Reshaping a minibinder against THEM4

An arginine reaches out from a loop of the bacterial acyl-coenzyme A thioesterase THEM4, offering a binder a charged tip to pair with and a long stem to lean against. Beside it lies a stretch of beta sheet. Here, mutants of a 92-residue minibinder for this site are each compared with the current lead, the best design up to that point. All structures and effects on binding are computational predictions that only experiments could confirm.

Target sequence: MAVDDRRVDIPGLEGHHCFACGTANPIGLKLKFYHMNDSVCADITLGKNHEGWQNMAHGGIISTLLDEVMAWTIMYFKRIFFVTRKMEIKYVRPVLIGVPLTVRGRMTKERKPPYIGAVADLLDNENHILARATGEFVEISKDKLDLVPDGLKQDMIDLYNKF

Starting binder: MKAKRLTATLEAGGEEFEVEIYLQDNSDFPPEDGVPPRLLYVEATAIESDDTAIIFFDLDTGEVDSLFYNFDDPDLKAEIAEKAKAALEAAA

The two are predicted to dock like this:
Amino acid sequence: MAVDDRRVDIPGLEGHHCFACGTANPIGLKLKFYHMNDSVCADITLGKNHEGWQNMAHGGIISTLLDEVMAWTIMYFKRIFFVTRKMEIKYVRPVLIGVPLTVRGRMTKERKPPYIGAVADLLDNENHILARATGEFVEISKDKLDLVPDGLKQDMIDLYNKF
Amino acid sequence: MKAKRLTATLEAGGEEFEVEIYLQDNSDFPPEDGVPPRLLYVEATAIESDDTAIIFFDLDTGEVDSLFYNFDDPDLKAEIAEKAKAALEAAA
């Protein structure tokens, strides 16, 4: 199948403190997502503040990228409230500081409610897979949504209406 | 070495699988860093059950690893890996 290279930017969440995507977190990654083909993606080049071993990104930073892109994939395609239940990661080769990266997520096959599956890849600028993850997510039931602050729920509803 | 990619159907363990296959050349990394020089990725979905396995096949050591592998037969992942390798080689 031919690759569709058209990119559609996905609106962000303004004023949030999420380490991965929050625009208001001064030490956050500030990921910006776009839709392309069956995938949701973000581009990032990591800096020295993301280091684990010398000149290599910390494994926790890598896991944050993979988790966040899977979350935004689910938000984009399903428009639900959910939590990560389980994530499994294989680290394939070192992620170097200063190398342009793409993190890419897609939905897996339909699961029985309330379970949702996704997969993610972290790619370098030559399309090498540096890490790969799978995740299992659980849709939040209505009664548990009542514990979430109303402002956050409204921000997510407003976001979903822009998709 | 150039990366190679194939989508195919293959039979393993008496079942049919839709597979996405990708060969990654990691030979630009030193072997002592624990990075497999040639790594075959296989995403396999059993057509009848819709169960999926994500398989990593180190083409130099023969080691087969996986994520979310829910099949009972431990030899099945190796059979899928070998047949995926063969399918990719035949398509080249």
């Amino acid at each position: 199948m031919a690759v569709d290279d058209r990119r559609v930017d996905i609106p962000g969440l303004e004023g949030h403190h999420c380490f991965a995507c929050g625009t208001a977190n001064p030490i956050g990654l500030k990921l910006k997502f776009y839709h392309m083909n069956d995938s949701v993606c973000a581009d990032i080049t990591l800096g020295k503040n993301h280091e684990g071993w010398q000149n290599m990104a910390h494994g926790g930073i890598i896991s944050t990228l993979l988790d966040e892109v899977m979350a935004w994939t689910i938000m984009y395609f399903k428009r639900i409230f959910f939590v990560t239940r389980k994530m499994e990661i294989k680290y394939v080769r070192p992620v170097l500081i200063g190398v342009p990266l793409t993190v890419r997520g897609r939905m897996t096959k339909e699961r029985k409610p309330p379970y949702i599956g996704a997969v993610a890849d972290l790619l370098d600028n030559e399309n090498h897979i540096l890490a790969r993850a799978t995740g299992e997510f659980v849709e939040i039931s209505k009664d548990k949504l009542d514990l979430v602050p109303d402002g956050l729920k409204q921000d997510m509803i407003d976001l979903y209406n822009k998709f | 070495m150039k990366a190679k990619r194939l989508t195919a159907t293959l039979e393993a363990g008496g079942e049919e699988f839709e597979v996405e296959i990708y060969l990654q050349d990691n030979s630009d990394f030193p072997p002592e860093d624990g990075v497999p020089p040639r790594l075959l990725y296989v995403e396999a979905t059993a057509i009848e059950s819709d169960d999926t396995a994500i398989i990593f096949f180190d083409l130099d050591t023969g080691e087969v690893d996986s994520l979310f592998y829910n099949f009972d037969d431990p030899d099945l992942k190796a059979e899928i890996a070998e047949k995926a390798k063969a399918a990719l080689e035949a398509a080249a």

That arginine is the target's Arg93. The starting design, our initial lead, meets it with a loop and lays its own strands against the neighbouring surface. Every substitution below is in the binder.

The first mutant changes Phe29 to Leu, Leu39 to Lys and Leu67 to Glu. On the target, the phenylalanine touches Arg93 and Pro94, the first leucine Val92, and the second Glu88 and Thr134. The modelled interface deteriorates, and the binder cannot be placed reliably. Putting charges into greasy contacts is a plausible cause, though no single substitution can be blamed.

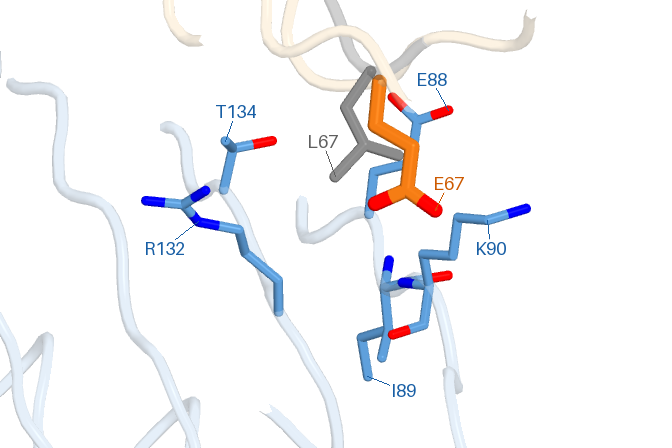
Leu67 to Glu, overlaid on the lead's pose, with the old side chain gray, the new one orange, and target residues including Glu88 and Thr134 blue. Here and below, any dashes link polar atoms that lie close in one sampled model; some don't hold up in repeat predictions, and the text doesn't count them.

Next come Asn26 to Asp, Asp65 to Trp and Leu67 to Lys. The original residues, respectively, hydrogen bond to target Arg93, form a salt bridge with target Lys90, and rest on target Glu88 and Thr134. Again the modelled interface deteriorates, leaving the pose uncertain. Losing both a charge pair and a hydrophobic contact may be responsible.

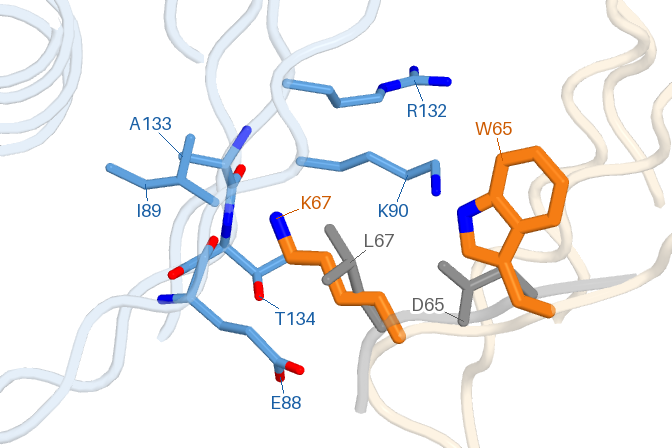
Leu67 to Lys and Asp65 to Trp, overlaid on the lead's pose near target Glu88, Lys90 and Thr134.

Asp33 to Phe and Tyr69 to Gly replace a loop residue and a fifth-strand residue, neither in steady contact with the target. The modelled interface improves, making this the current lead. Phe33 reaches target Met56, while Gly69 has no lasting partner. Nearby, Leu67 gains contact with target Arg132, and Phe68 with target Met87 and Glu88. Aromatic rings suit methionine, and removing the tyrosine may let the strand settle, so either substitution could contribute.

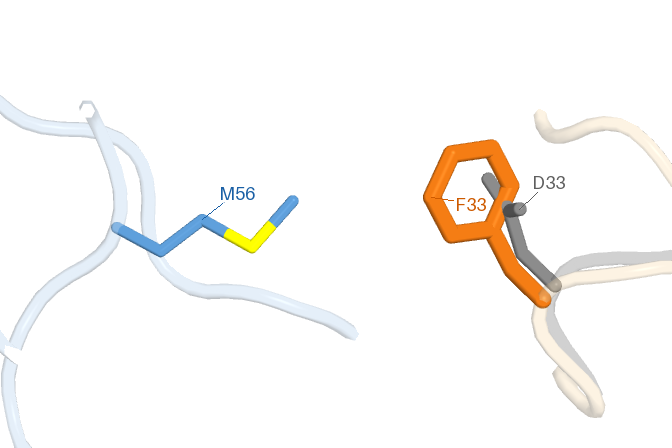
Asp33 to Phe, with target Met56.

Phe68 to Ser removes a fifth-strand ring. The phenylalanine lies along target Lys86 to Glu88 and Thr134 to Glu136, with backbone hydrogen bonds to Glu88 and Thr134. The modelled interface is essentially unchanged, and the lead stays. Serine keeps the backbone bond to target Glu88, and binder Phe56 picks up target Val92. The backbone may matter more here than the ring.

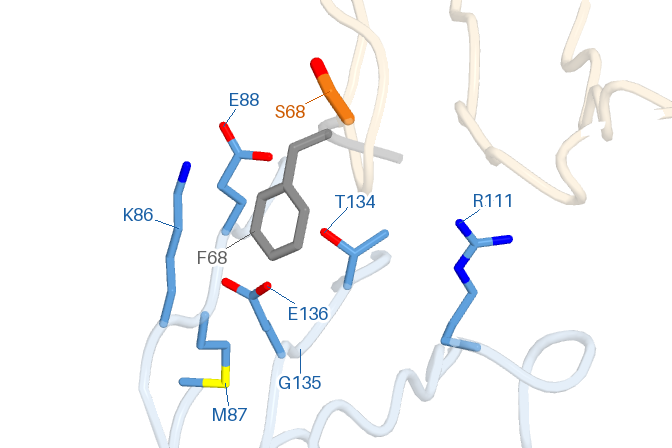
Phe68 to Ser, with target Lys86, Glu88, Thr134 and Glu136.

Asp28 to Phe replaces the loop residue that forms a salt bridge with target Arg93. The modelled interface deteriorates sharply, and no dependable pose emerges. A ring can stack on arginine, but this position appears to need the negative charge.

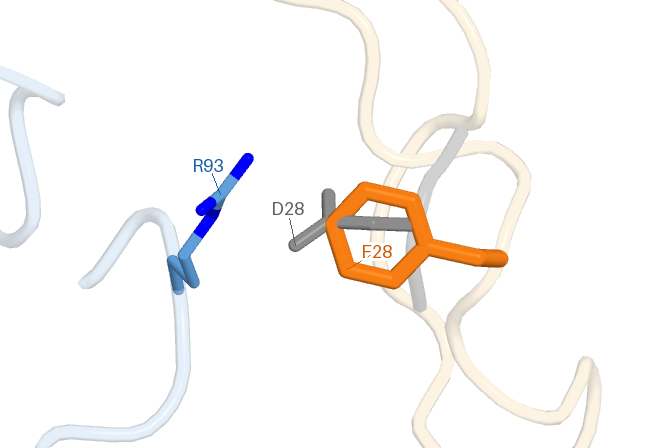
Asp28 to Phe, with target Arg93.

Another mutant pairs Gln24 to Tyr with Tyr41 to Phe, on the second and third strands. Gln24 touches target His128 and Ile129 and hydrogen bonds to the latter's backbone, while Tyr41 covers target Val92, Ile129 and Arg132. A large deterioration of the modelled interface follows, with the binder's position unresolved. Tyrosine may be too bulky to reproduce glutamine's hydrogen bond, although the hydroxyl lost at position 41 could also matter.

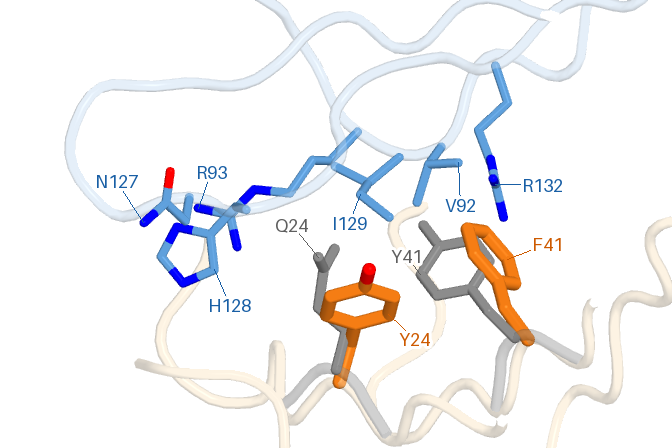
Gln24 to Tyr and Tyr41 to Phe, overlaid on the lead's pose near target Val92, His128 and Ile129.

Tyr22 to Ile alters a second-strand contact with target Ile129, and comes with Phe68 to Ser, which again removes the ring beside target Glu88 and Thr134. The modelled interface holds about level, so neither is kept. Ile22 only grazes target Ile129, while Ser68 bonds to target Glu88 through backbone and side chain. Binder Ser49 and Asp51 engage target Lys109, perhaps offsetting packing lost at target Val92 and Val119.

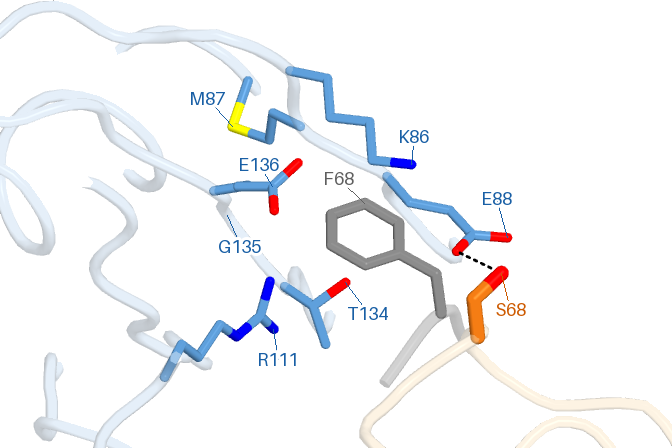
Phe68 to Ser, with target Met87, Glu88 and Thr134.

Glu43 to Arg and Leu67 to Lys are tried together. Glu43, on the third strand, forms salt bridges with target Arg106 and Arg132, and Leu67 nestles among target Glu88, Ile89 and Arg132 to Thr134. The modelled interface deteriorates badly and yields no trustworthy pose. An arginine facing other arginines should be repelled, and lysine probably fits the leucine's niche poorly.

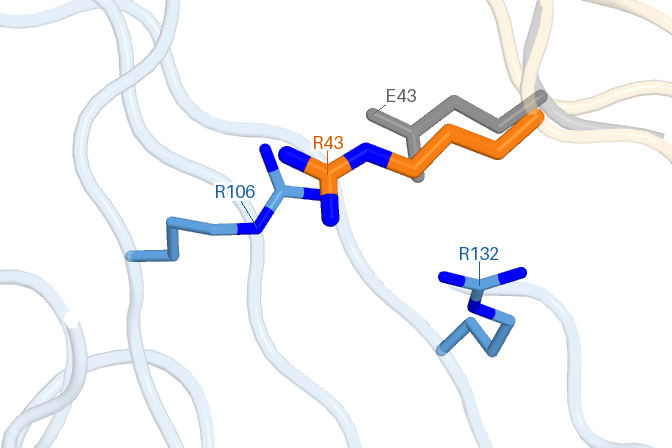
Glu43 to Arg, overlaid on the lead's pose near target Arg106 and Arg132.

Glu43 to Asp, Leu67 to Phe and Phe68 to Trp shorten the acid paired with target Arg106 and Arg132 and enlarge the residues lying on target Glu88 and Thr134. The modelled interface deteriorates greatly. Without a reliable pose the reason is a guess: aspartate may fall short of its partners, or the larger rings may crowd the sheet. Preserving chemical class does not guarantee a fit.

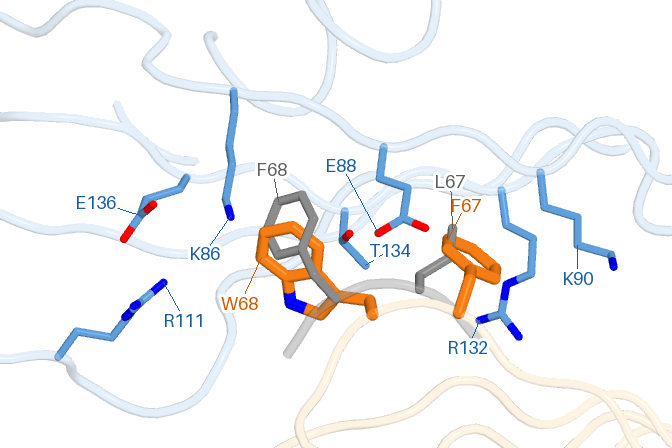
Leu67 to Phe and Phe68 to Trp, with target Glu88, Lys90, Arg132 and Thr134.

The next mutant combines Thr52 to Leu, Phe68 to Ser and Gly69 to Leu. Thr52, on the fourth strand, just brushes target Lys109, Phe68 spreads around target Glu88 and Thr134, and Gly69 has no steady partner. The modelled interface improves greatly, and all three enter the current lead. Leu52 rests on target Thr108, Leu69 meets target Arg111 and Thr134, and Ser68 keeps the backbone bond to target Glu88. Binder Ala46 also gains a backbone bond to target Lys109. Since the serine alone made little difference, the added leucine packing is a likely explanation, though neither leucine is tested separately.

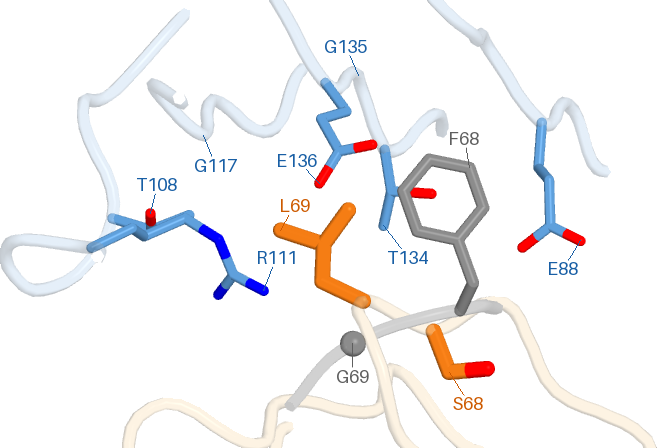
Phe68 to Ser and Gly69 to Leu, with target Glu88, Thr108, Arg111 and Thr134.

Back in the binder's loop, Asn26 to His and Phe29 to Val alter a hydrogen bond partner of target Arg93 and a ring spanning target Arg93 and Pro94. The modelled interface deteriorates. His26 preserves the hydrogen bond, but Val29 touches only the arginine. Tyr41 also loses a hydrogen bond to the backbone of target Ile129, and Leu69 leaves target Arg111. Valine's shorter reach may be part of the cost.

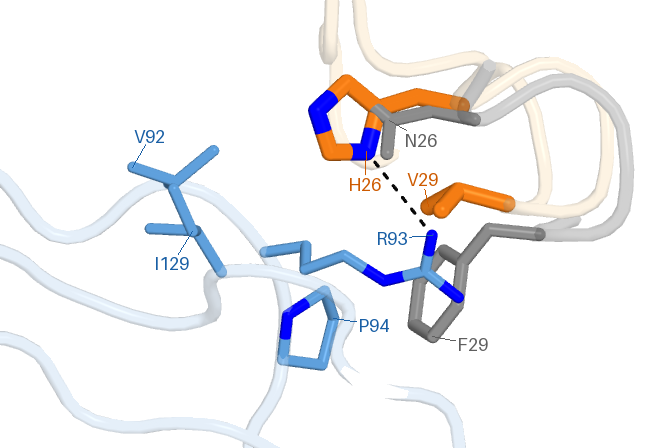
Asn26 to His and Phe29 to Val, with target Arg93 and Pro94.

Leu67 to Glu now appears alone, replacing a side chain seated across target Glu88 to Lys90 and Arg132 to Thr134. The modelled interface deteriorates steeply. Glutamate hydrogen bonds to the backbone of target Lys90 but gives up the packing. This suggests a niche for a hydrophobic residue of leucine's shape, consistent with the earlier mutants carrying Glu, Lys or Phe here.

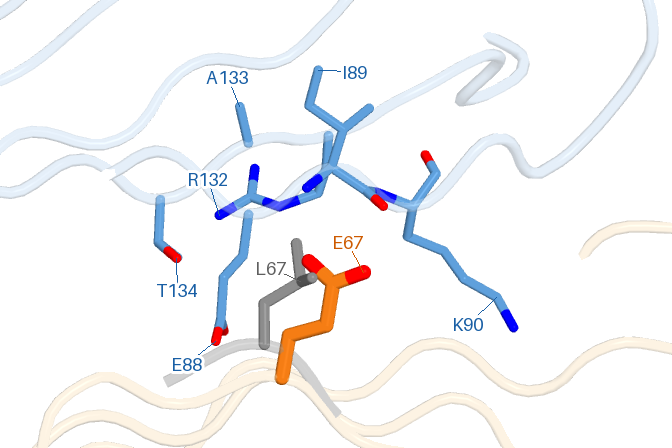
Leu67 to Glu, with target Glu88, Ile89, Lys90, Arg132, Ala133 and Thr134.

Tyr41 to Ile removes a ring that touches target Ile129 and Arg132, along with its hydrogen bond to the Ile129 backbone. The modelled interface improves, and this mutant becomes the current lead. Ile41 retains only the packing against target Ile129, while Leu52 gains target Val119. The local contacts do not explain the gain, though a smaller side chain might let the sheets sit together more comfortably.

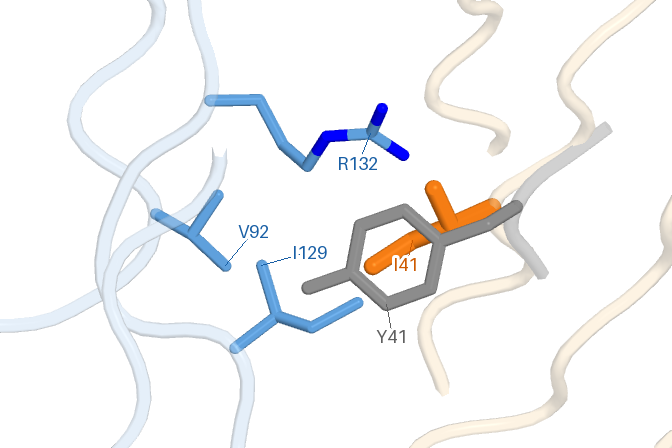
Tyr41 to Ile, with target Val92, Ile129 and Arg132.

Leu52 to Val and Leu69 to Ile reshape one contact with target Thr108 and Val119 and another with target Arg111 and Thr134. Little changes in the modelled interface, and the leucines stay. Val52 still touches target Thr108, and Ile69 meets target Gly117 and Thr134. This patch seems to accept several aliphatic shapes.

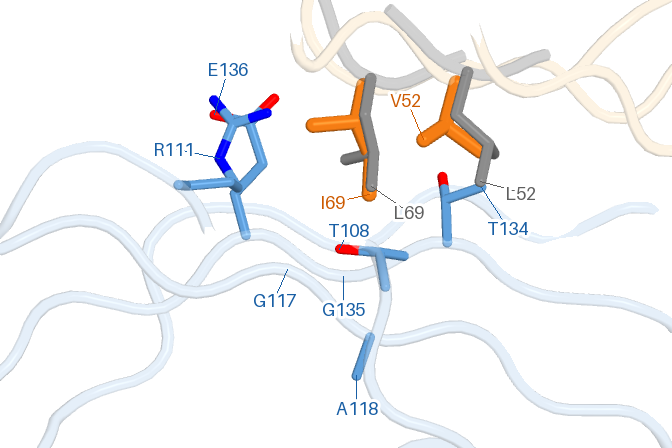
Leu69 to Ile and Leu52 to Val, with target Thr108, Arg111, Gly117 and Thr134.

Asn26 to Thr, Val35 to Ile and Ile41 to Leu arrive together. Asn26 hydrogen bonds to target Arg93, Val35 leans on the same arginine, and Ile41 touches target Ile129. The result is a severe deterioration of the modelled interface. Thr26 touches the arginine without bonding, Ile35 shifts to target Pro94, and Leu41 stays on target Ile129. A looser hold on the arginine is the likeliest reading, though the effects cannot be separated.

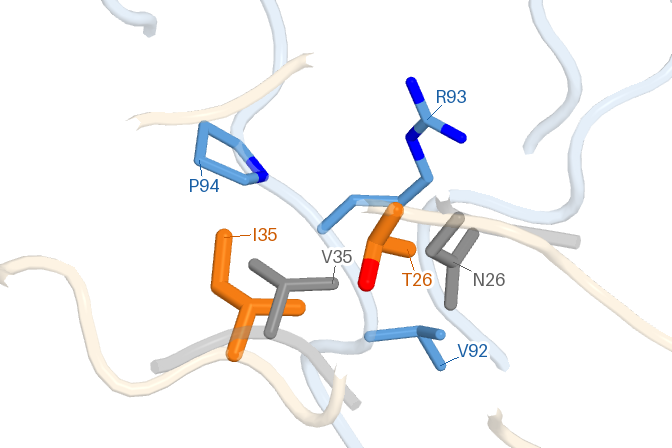
Val35 to Ile and Asn26 to Thr, with target Val92, Arg93 and Pro94.

Ser68 to Lys puts a positive charge on the residue whose backbone bonds to target Glu88. The modelled interface deteriorates sharply. That bond survives, but no salt bridge forms, and binder Asp50 loses a backbone bond to target Arg111. These contacts hardly explain so large an effect. Since both phenylalanine and serine are tolerated here, charge is a likelier culprit than size, perhaps through repulsion from target Lys86 or Arg111.

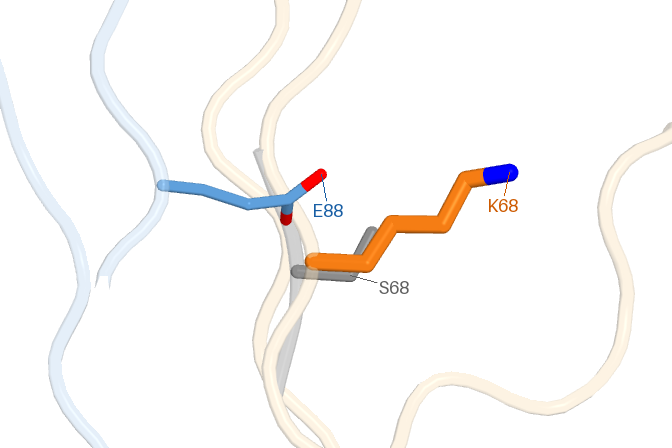
Ser68 to Lys, with target Glu88.

Tyr22 to Phe takes the hydroxyl off a ring resting on target Ile129. The modelled interface stays much the same, and the lead keeps its tyrosine. Phenylalanine makes the same contact, suggesting that the hydroxyl adds little.

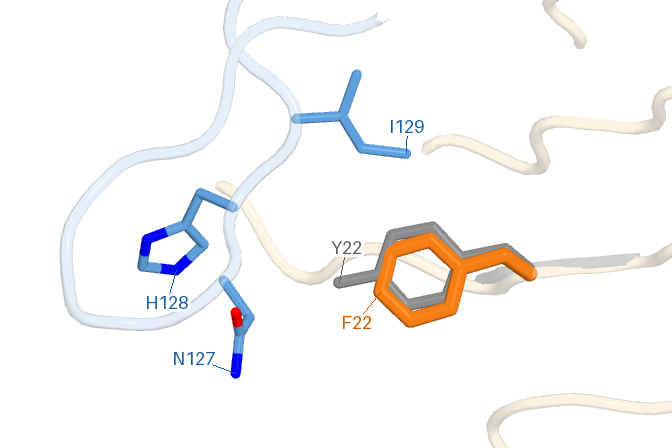
Tyr22 to Phe, with target Asn127, His128 and Ile129.

The best design of the series differs from the start by Asp33 to Phe, Tyr41 to Ile, Thr52 to Leu, Phe68 to Ser and Tyr69 to Leu. Its modelled interface is greatly improved, and its pose is predicted with confidence.

Final binder: MKAKRLTATLEAGGEEFEVEIYLQDNSDFPPEFGVPPRLLIVEATAIESDDLAIIFFDLDTGEVDSLSLNFDDPDLKAEIAEKAKAALEAAA

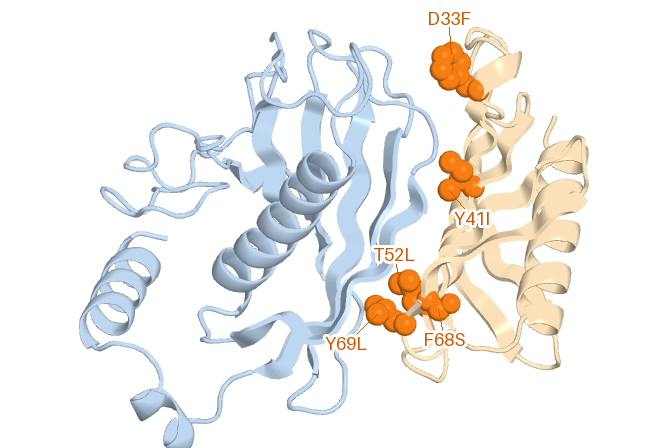
The whole final complex, with the target pale blue, the binder pale orange, and side chains that differ from the start as orange spheres.

The predictions favor a binder that surrounds target Arg93 with an acid at position 28 and, judging from combined substitutions, a hydrogen bond partner at 26, an aromatic ring at 29 and a compact valine at 35. The favored design also answers target Arg106 and Arg132 with Glu43, target Lys90 with Asp65, and the backbone of target Ile129 with Gln24, though none of these is tested alone.

Around those polar contacts, the predictions favor well-fitted hydrophobic side chains: leucine at binder position 67, isoleucine over tyrosine at 41, aliphatic residues at 52 and 69, and possibly a ring at 33 for target Met56. Position 68 can be small, since it appears to work through its backbone. The things to avoid are losing the acid at 28, a charge at 67 and lysine at 68, and probably also reversing or shortening the acid at 43 or crowding the sheet with larger rings.